Scientist: The target is Altered inheritance of mitochondria protein 41, from Physalacriaceae, and the site is mostly helical.

Target sequence: MASLGAPRCFLQRPLLRLYTTSVQPSTVREQLTAGVKHALKNKDPFTSTLLRSVLSEVYAADKAKGPVSQSAIVSIIRKAVARRNDAINQYTKANRQDLVDKESKEAEALAAFLPPLLSEAEIDSRLRAAMEAEGVSANSDSRKSTGKILKAFYAAVDKSEVDASVVKQRLDLLLP

Starting minibinder: SEEEERQRQIEETMLKIIDIAAQINKVQDAMARNKKAGKESGEEEEAKEANEKLQKEIEKLQAKLRPLLEKLMGLL

Predicted complex (target, then binder):
Amino acid sequence: MASLGAPRCFLQRPLLRLYTTSVQPSTVREQLTAGVKHALKNKDPFTSTLLRSVLSEVYAADKAKGPVSQSAIVSIIRKAVARRNDAINQYTKANRQDLVDKESKEAEALAAFLPPLLSEAEIDSRLRAAMEAEGVSANSDSRKSTGKILKAFYAAVDKSEVDASVVKQRLDLLLP
Amino acid sequence: SEEEERQRQIEETMLKIIDIAAQINKVQDAMARNKKAGKESGEEEEAKEANEKLQKEIEKLQAKLRPLLEKLMGLL
């Protein structure tokens, strides 16, 4: 059997293949929009109200700065989940299990729209590659190098694939 | 075509719905700010009165939202 070369052309798969009607990954914006429609058709006002509220945050950001990127939308959703997790902690302390259940259901529904994140190990690997590409060593002035490293990192990694705070935390650990 | 027009109507109706949802969110944020400011300034009754007006605004927005939701459900 011939050994495999790296399949650099994996993304050039024919999209007119037999069993797919939409082979391109839909954007998170499209997924949210479809989620509202699906919830309305299934007479699920809980989900449709939740997703309409999140989409309205997306639209508000669009009006402020023009159409926002997928990474910005993912950030909006992550913040919405984080707010609900904070509320869960407060309601747990207040012994309000009814409110904990509601916030948990909302957080879970929103989390379903989040793409999988790169692990810390994967982030470290990509940061080290970016440091090498920019010629940054462990002995370099880290403050002058941070911007160059992040620019190179985000050239190879989509912002929606990672938590920006984790990337900064890992970069701080990798630099002296 | 009729299907292209149906899809255009779905998109237009969805945009109107989301715009109203954005207005509701904005009013709710203002209500939260009023409540916090009233507690910090000791003017909680004034903040409560202002928020009653904002709650009526939310009710008006929800009334506008209802026929749009019905229209969208009929198009889907």

Colleague: The binder's two helices meet target residues from Thr33 to Lys41 and from Arg52 to Lys63. Every structure and outcome here is a computed prediction, not a laboratory measurement. Each design is compared with its parent, the best so far.

Scientist: On binder helix 1, Met14 touches the target's Thr33, Val36 and Lys37, Ile18 touches its Arg52, Leu55, Ser56 and Tyr59, and Asn25 hydrogen-bonds to its Ser53 and Ser56. Does M14Q/I18M/N25Y compromise predicted binding?

Colleague: Yes, it does, and no reliable pose emerges. Packing and hydrogen bonding may both suffer, but no single substitution can be blamed.

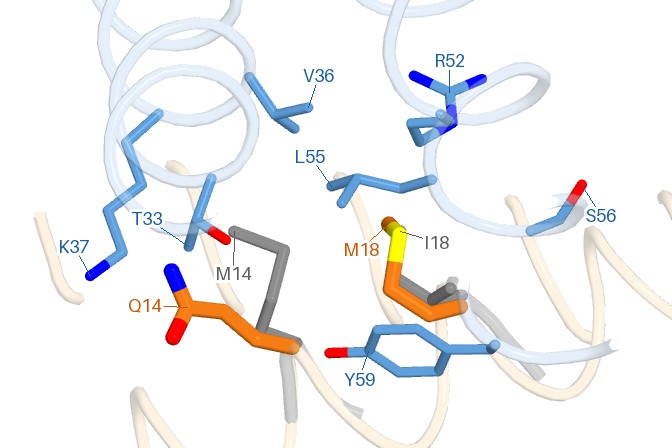
M14Q/I18M on the parent's pose near target Val36 and Leu55, with old side chains gray, new ones orange and target residues blue. Dashes in these pictures mark polar contacts in a single prediction; the text follows the consensus of the predictions, so the two can differ.

Scientist: Met73, on binder helix 2, rests against target Leu40. I'm curious whether M73R leaves the target bound more firmly.

Colleague: No, far less firmly in the prediction, with the binder's placement uncertain. This parent may depend on methionine's nonpolar contact.

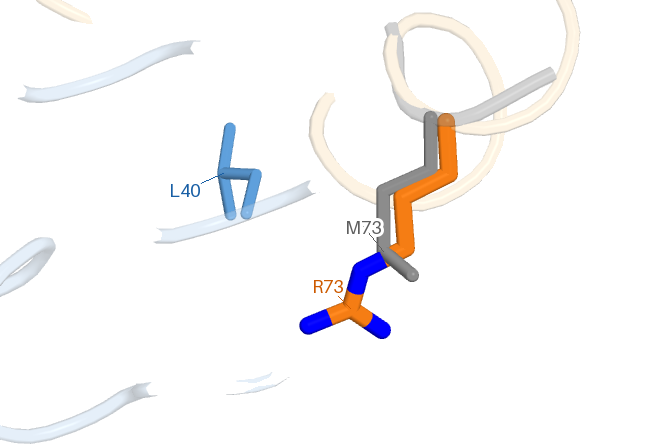
M73R on the parent's pose, beside target Leu40.

Scientist: Is M14S worth pursuing, where the binder meets target Thr33, Val36 and Lys37?

Colleague: No, it is predicted to bind far worse, without a dependable pose. Serine is probably too small and polar to cover that patch.

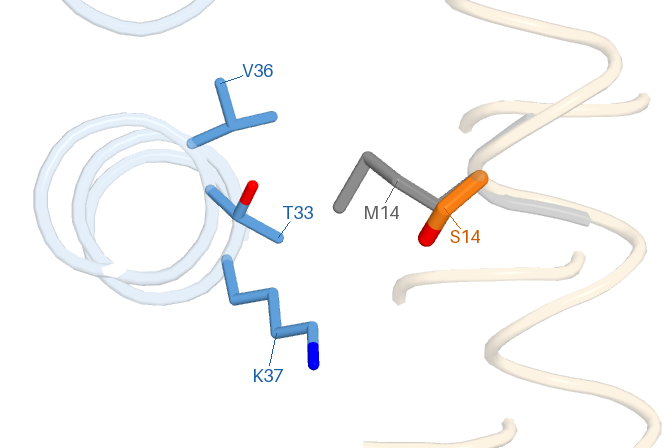
M14S on the parent's pose, near target Thr33, Val36 and Lys37.

Scientist: Binder Leu72 leans on target Leu40. So if I introduce L72Y, does binding go down?

Colleague: Yes, predicted binding drops sharply, and the new contacts are unclear. A bulky ring with a hydroxyl may not fit leucine's space.

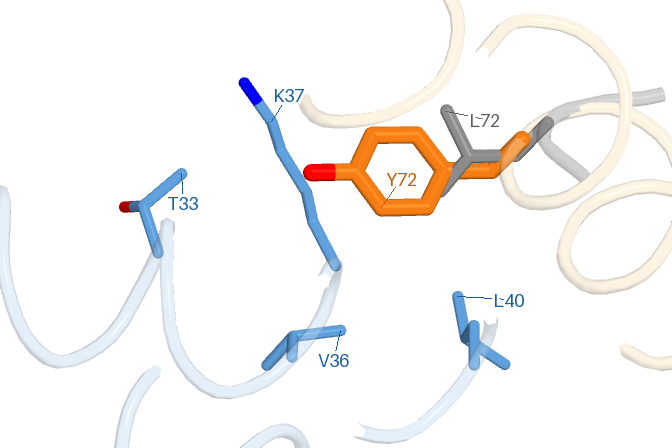
L72Y on the parent's pose, near target Val36, Lys37 and Leu40.

Scientist: Binder Asp19 forms a salt bridge with target Lys63, while binder Thr13 and Arg66 make no lasting contact. Does T13I/D19Q/R66E compromise binding?

Colleague: No, it's a predicted improvement, and becomes the parent. Gln19 lies against target Tyr59 and hydrogen-bonds to it, and binder Ala22 reaches that ring too. Binder Ala21 loses target Arg52, and Asn25 loses a hydrogen bond to target Ser53. Engaging the tyrosine may help, though Ile13 and Glu66, still without steady contacts, could contribute indirectly.

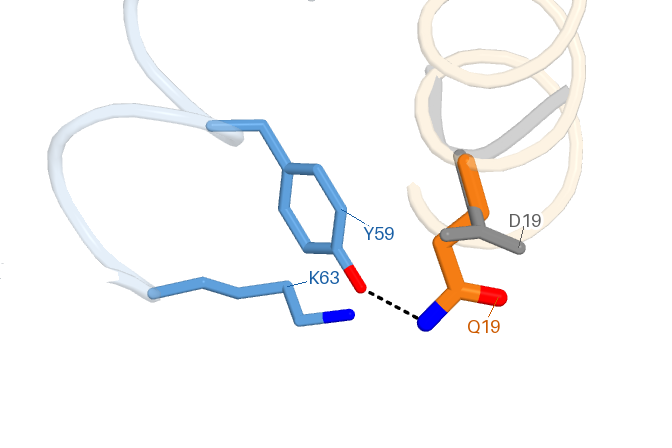
D19Q with target Tyr59 and Lys63.

Scientist: Binder Ile18 now touches target Arg52, Leu55 and Tyr59. Would I18Q hold the target more firmly?

Colleague: No, much less firmly as modelled, with no trustworthy pose. A polar amide probably suits those carbon-rich side chains poorly.

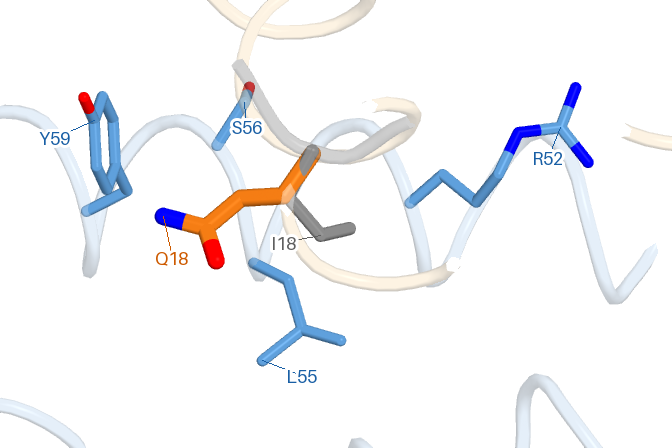
I18Q on the parent's pose, near target Arg52, Leu55 and Tyr59.

Scientist: Binder Leu69 contacts both Leu40 and Arg52 of the target. Is L69F worth pursuing?

Colleague: No, its computed binding is far worse and its placement doubtful. The rigid ring may crowd the space between those residues.

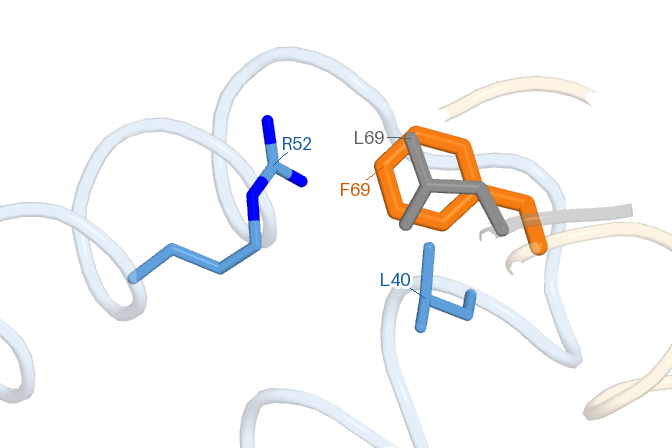
L69F with target Leu40 and Arg52.

Scientist: In this parent, Met14 touches just Val36 of the target. If I introduce M14F, does binding go down?

Colleague: No, predicted binding goes up, making this the parent. Phe14 reaches target Thr33, Val36, Lys37 and Leu55. Its broad nonpolar ring likely fills this patch better than methionine does.

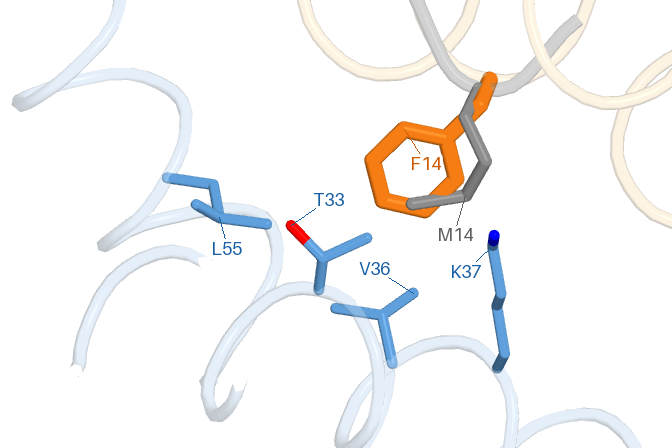
M14F with target Thr33, Val36, Lys37 and Leu55.

Scientist: In the binder, Asn25 hydrogen-bonds to target Ser53 and Ser56, Leu65 grazes target Arg52, and Gln55 has no stable contact. Does N25H/Q55V/L65Y compromise binding?

Colleague: Yes, it is predicted to. His25 keeps a hydrogen bond to target Ser56 but only rests against Ser53. Tyr65 hydrogen-bonds to target Arg52, and Val55 stays unengaged. The lost serine bonds may outweigh the gain, though the substitutions aren't separated.

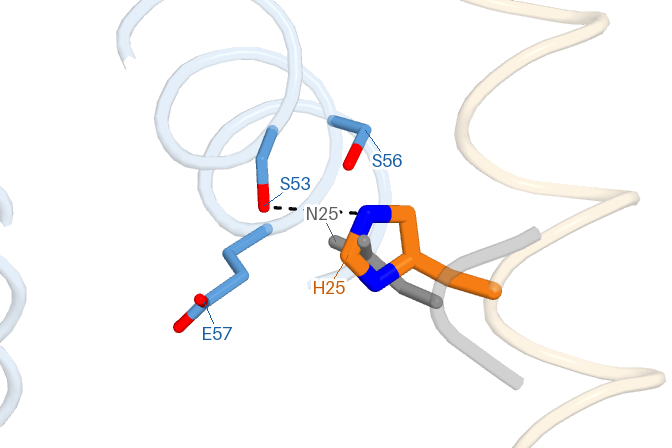
N25H with target Ser53, Ser56 and Glu57.

Scientist: Binder Asn25's partners include the backbone of target Ser53. I'm curious whether N25K alone binds more firmly.

Colleague: No, far less firmly by prediction, and no clear pose results. Lysine is longer and cannot both donate and accept hydrogen bonds as an amide does, which probably breaks that network.

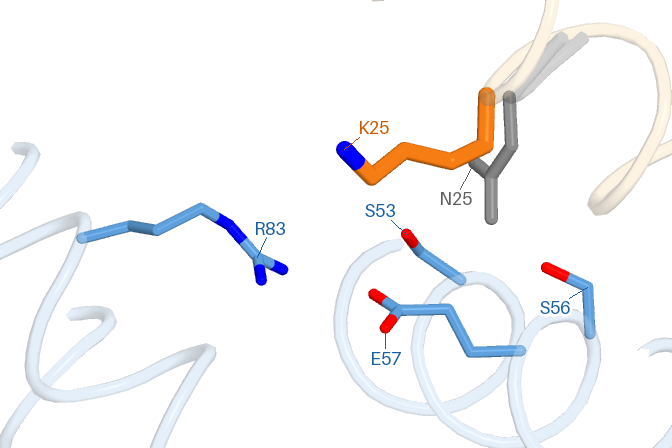
N25K on the parent's pose, near target Ser53, Ser56, Glu57 and Arg83.

Scientist: Binder Phe14 covers target Thr33, Val36, Lys37 and Leu55. Is F14V worth pursuing?

Colleague: No, it is expected to bind far worse, with its docking unresolved. Valine is nonpolar but short, so reach seems to matter too.

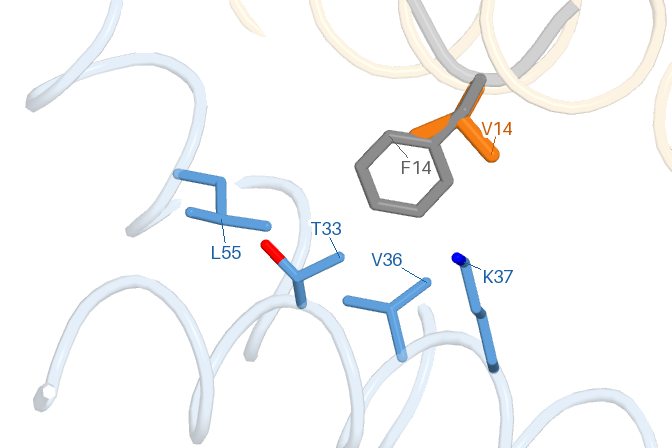
F14V on the parent's pose, near target Thr33, Val36, Lys37 and Leu55.

Scientist: The binder's Ala22 touches target Ser56 and Tyr59, its Leu65 brushes target Arg52, and its Met73 meets target Leu40. So with A22G/L65E/M73R, does binding go down?

Colleague: No, predicted binding rises greatly, and this becomes the parent. Glu65 forms a salt bridge with target Arg52, and Arg73 lies along target Leu40 and Lys41. Gly22 hardly reaches target Ser56, and binder Gln19 loses target Tyr59. The charge pair may help, but no substitution is isolated. M73R alone fares badly in the starting design, so its effect apparently depends on the surrounding sequence.

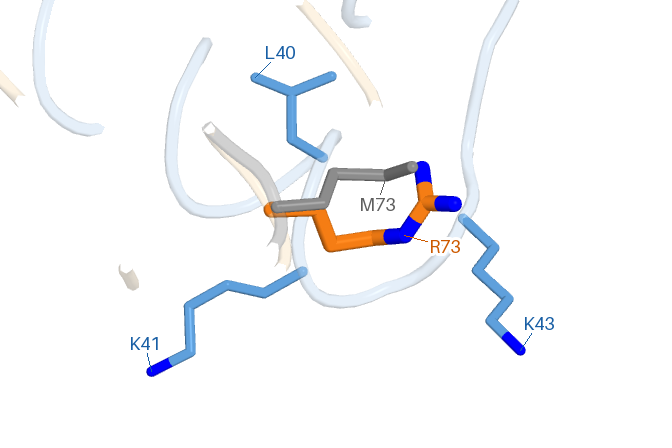
M73R with target Leu40, Lys41 and Lys43.

Scientist: Target Arg52 touches binder Ala21 and pairs with binder Glu65, while binder Ala32 lacks steady contacts. Does A21S/A32E/E65A compromise binding?

Colleague: No, in the prediction it roughly matches the parent, which stays. Ser21 still touches the arginine, while Glu32 and Ala65 make no lasting contact. The salt bridge may be dispensable, unless the other substitutions compensate.

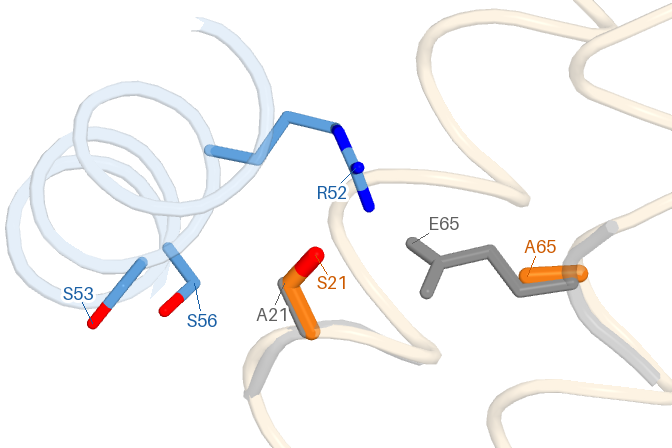
A21S/E65A with target Arg52, Ser53 and Ser56.

Scientist: The binder's Leu15 meets target Tyr59, its Ala21 target Arg52, and its Leu69 target Leu40 and Arg52. Does L15A/A21L/L69V leave the target bound more firmly?

Colleague: No, far less firmly as computed. Ala15 loses the tyrosine, and Val69 only skims its partners. Leu21 touches target Arg52, but binder Ile17 and Ile18 lose that residue, and Ile18 also loses target Ser56. Shorter side chains probably thin the packing, while Leu21 may displace its neighbours.

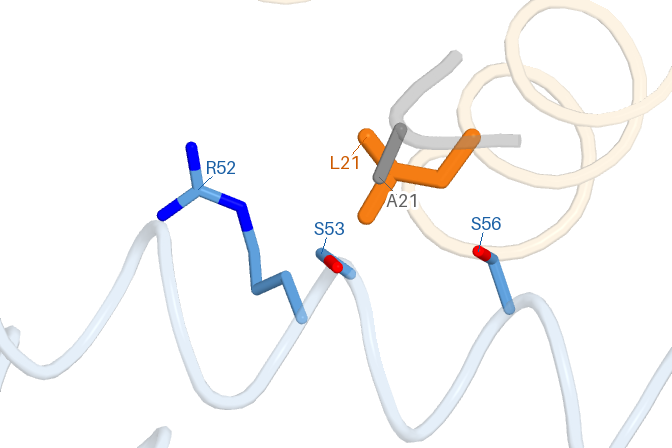
A21L with target Arg52, Ser53 and Ser56.

Scientist: Binder Leu15 rests on target Tyr59, while binder Ile13 and Glu49 have no steady contacts. Is I13T/L15P/E49K worth pursuing?

Colleague: Not for binding, which is predicted to be about unchanged, so the parent stays. Pro15 only grazes the tyrosine, Thr13 and Lys49 remain unengaged, and binder Arg73 and Leu76 lose target Lys41. Proline usually strains a helix, and the contacts don't explain this tolerance.

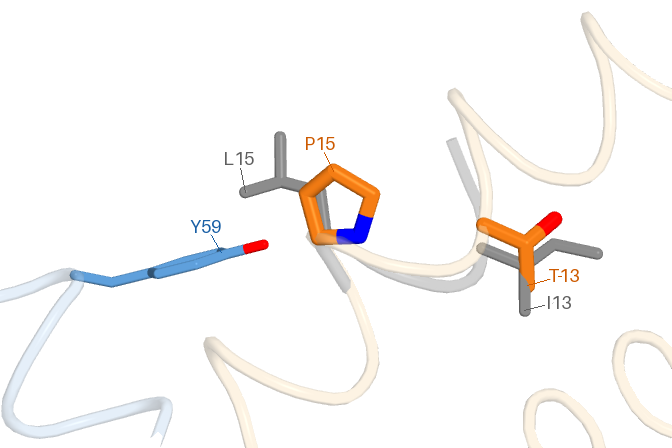
I13T/L15P with target Tyr59.

Scientist: Which design is best overall?

Colleague: The one carrying T13I/M14F/D19Q/A22G/L65E/R66E/M73R. It is predicted to bind far better than the start, with a confidently modelled interface.

Its sequence: SEEEERQRQIEEIFLKIIQIAGQINKVQDAMARNKKAGKESGEEEEAKEANEKLQKEIEKLQAKEEPLLEKLRGLL

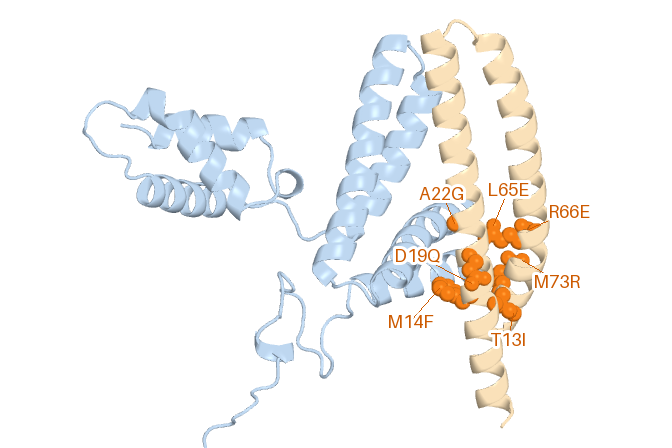
The final complex, target pale blue and binder pale orange, with side chains that differ from the start as orange spheres.

Scientist: What does this target want from a binder?

Colleague: On binder helix 1, the predictions favor a large nonpolar side chain at 14, with phenylalanine best of those tried, against target Val36 and Leu55. They also favor nonpolar Ile18 against target Leu55 and Tyr59, and Asn25's compact amide for target Ser53 and Ser56. On helix 2, they favor leucines at 69 and 72 around target Leu40. Binder Gly22, Glu65 and Arg73 are favored as a set, though the salt bridge to target Arg52 may be optional.

They disfavor small residues at binder position 14, glutamine at 18, lysine at 25, the aromatic rings tried at 69 and 72, and Arg73 alone in the starting sequence.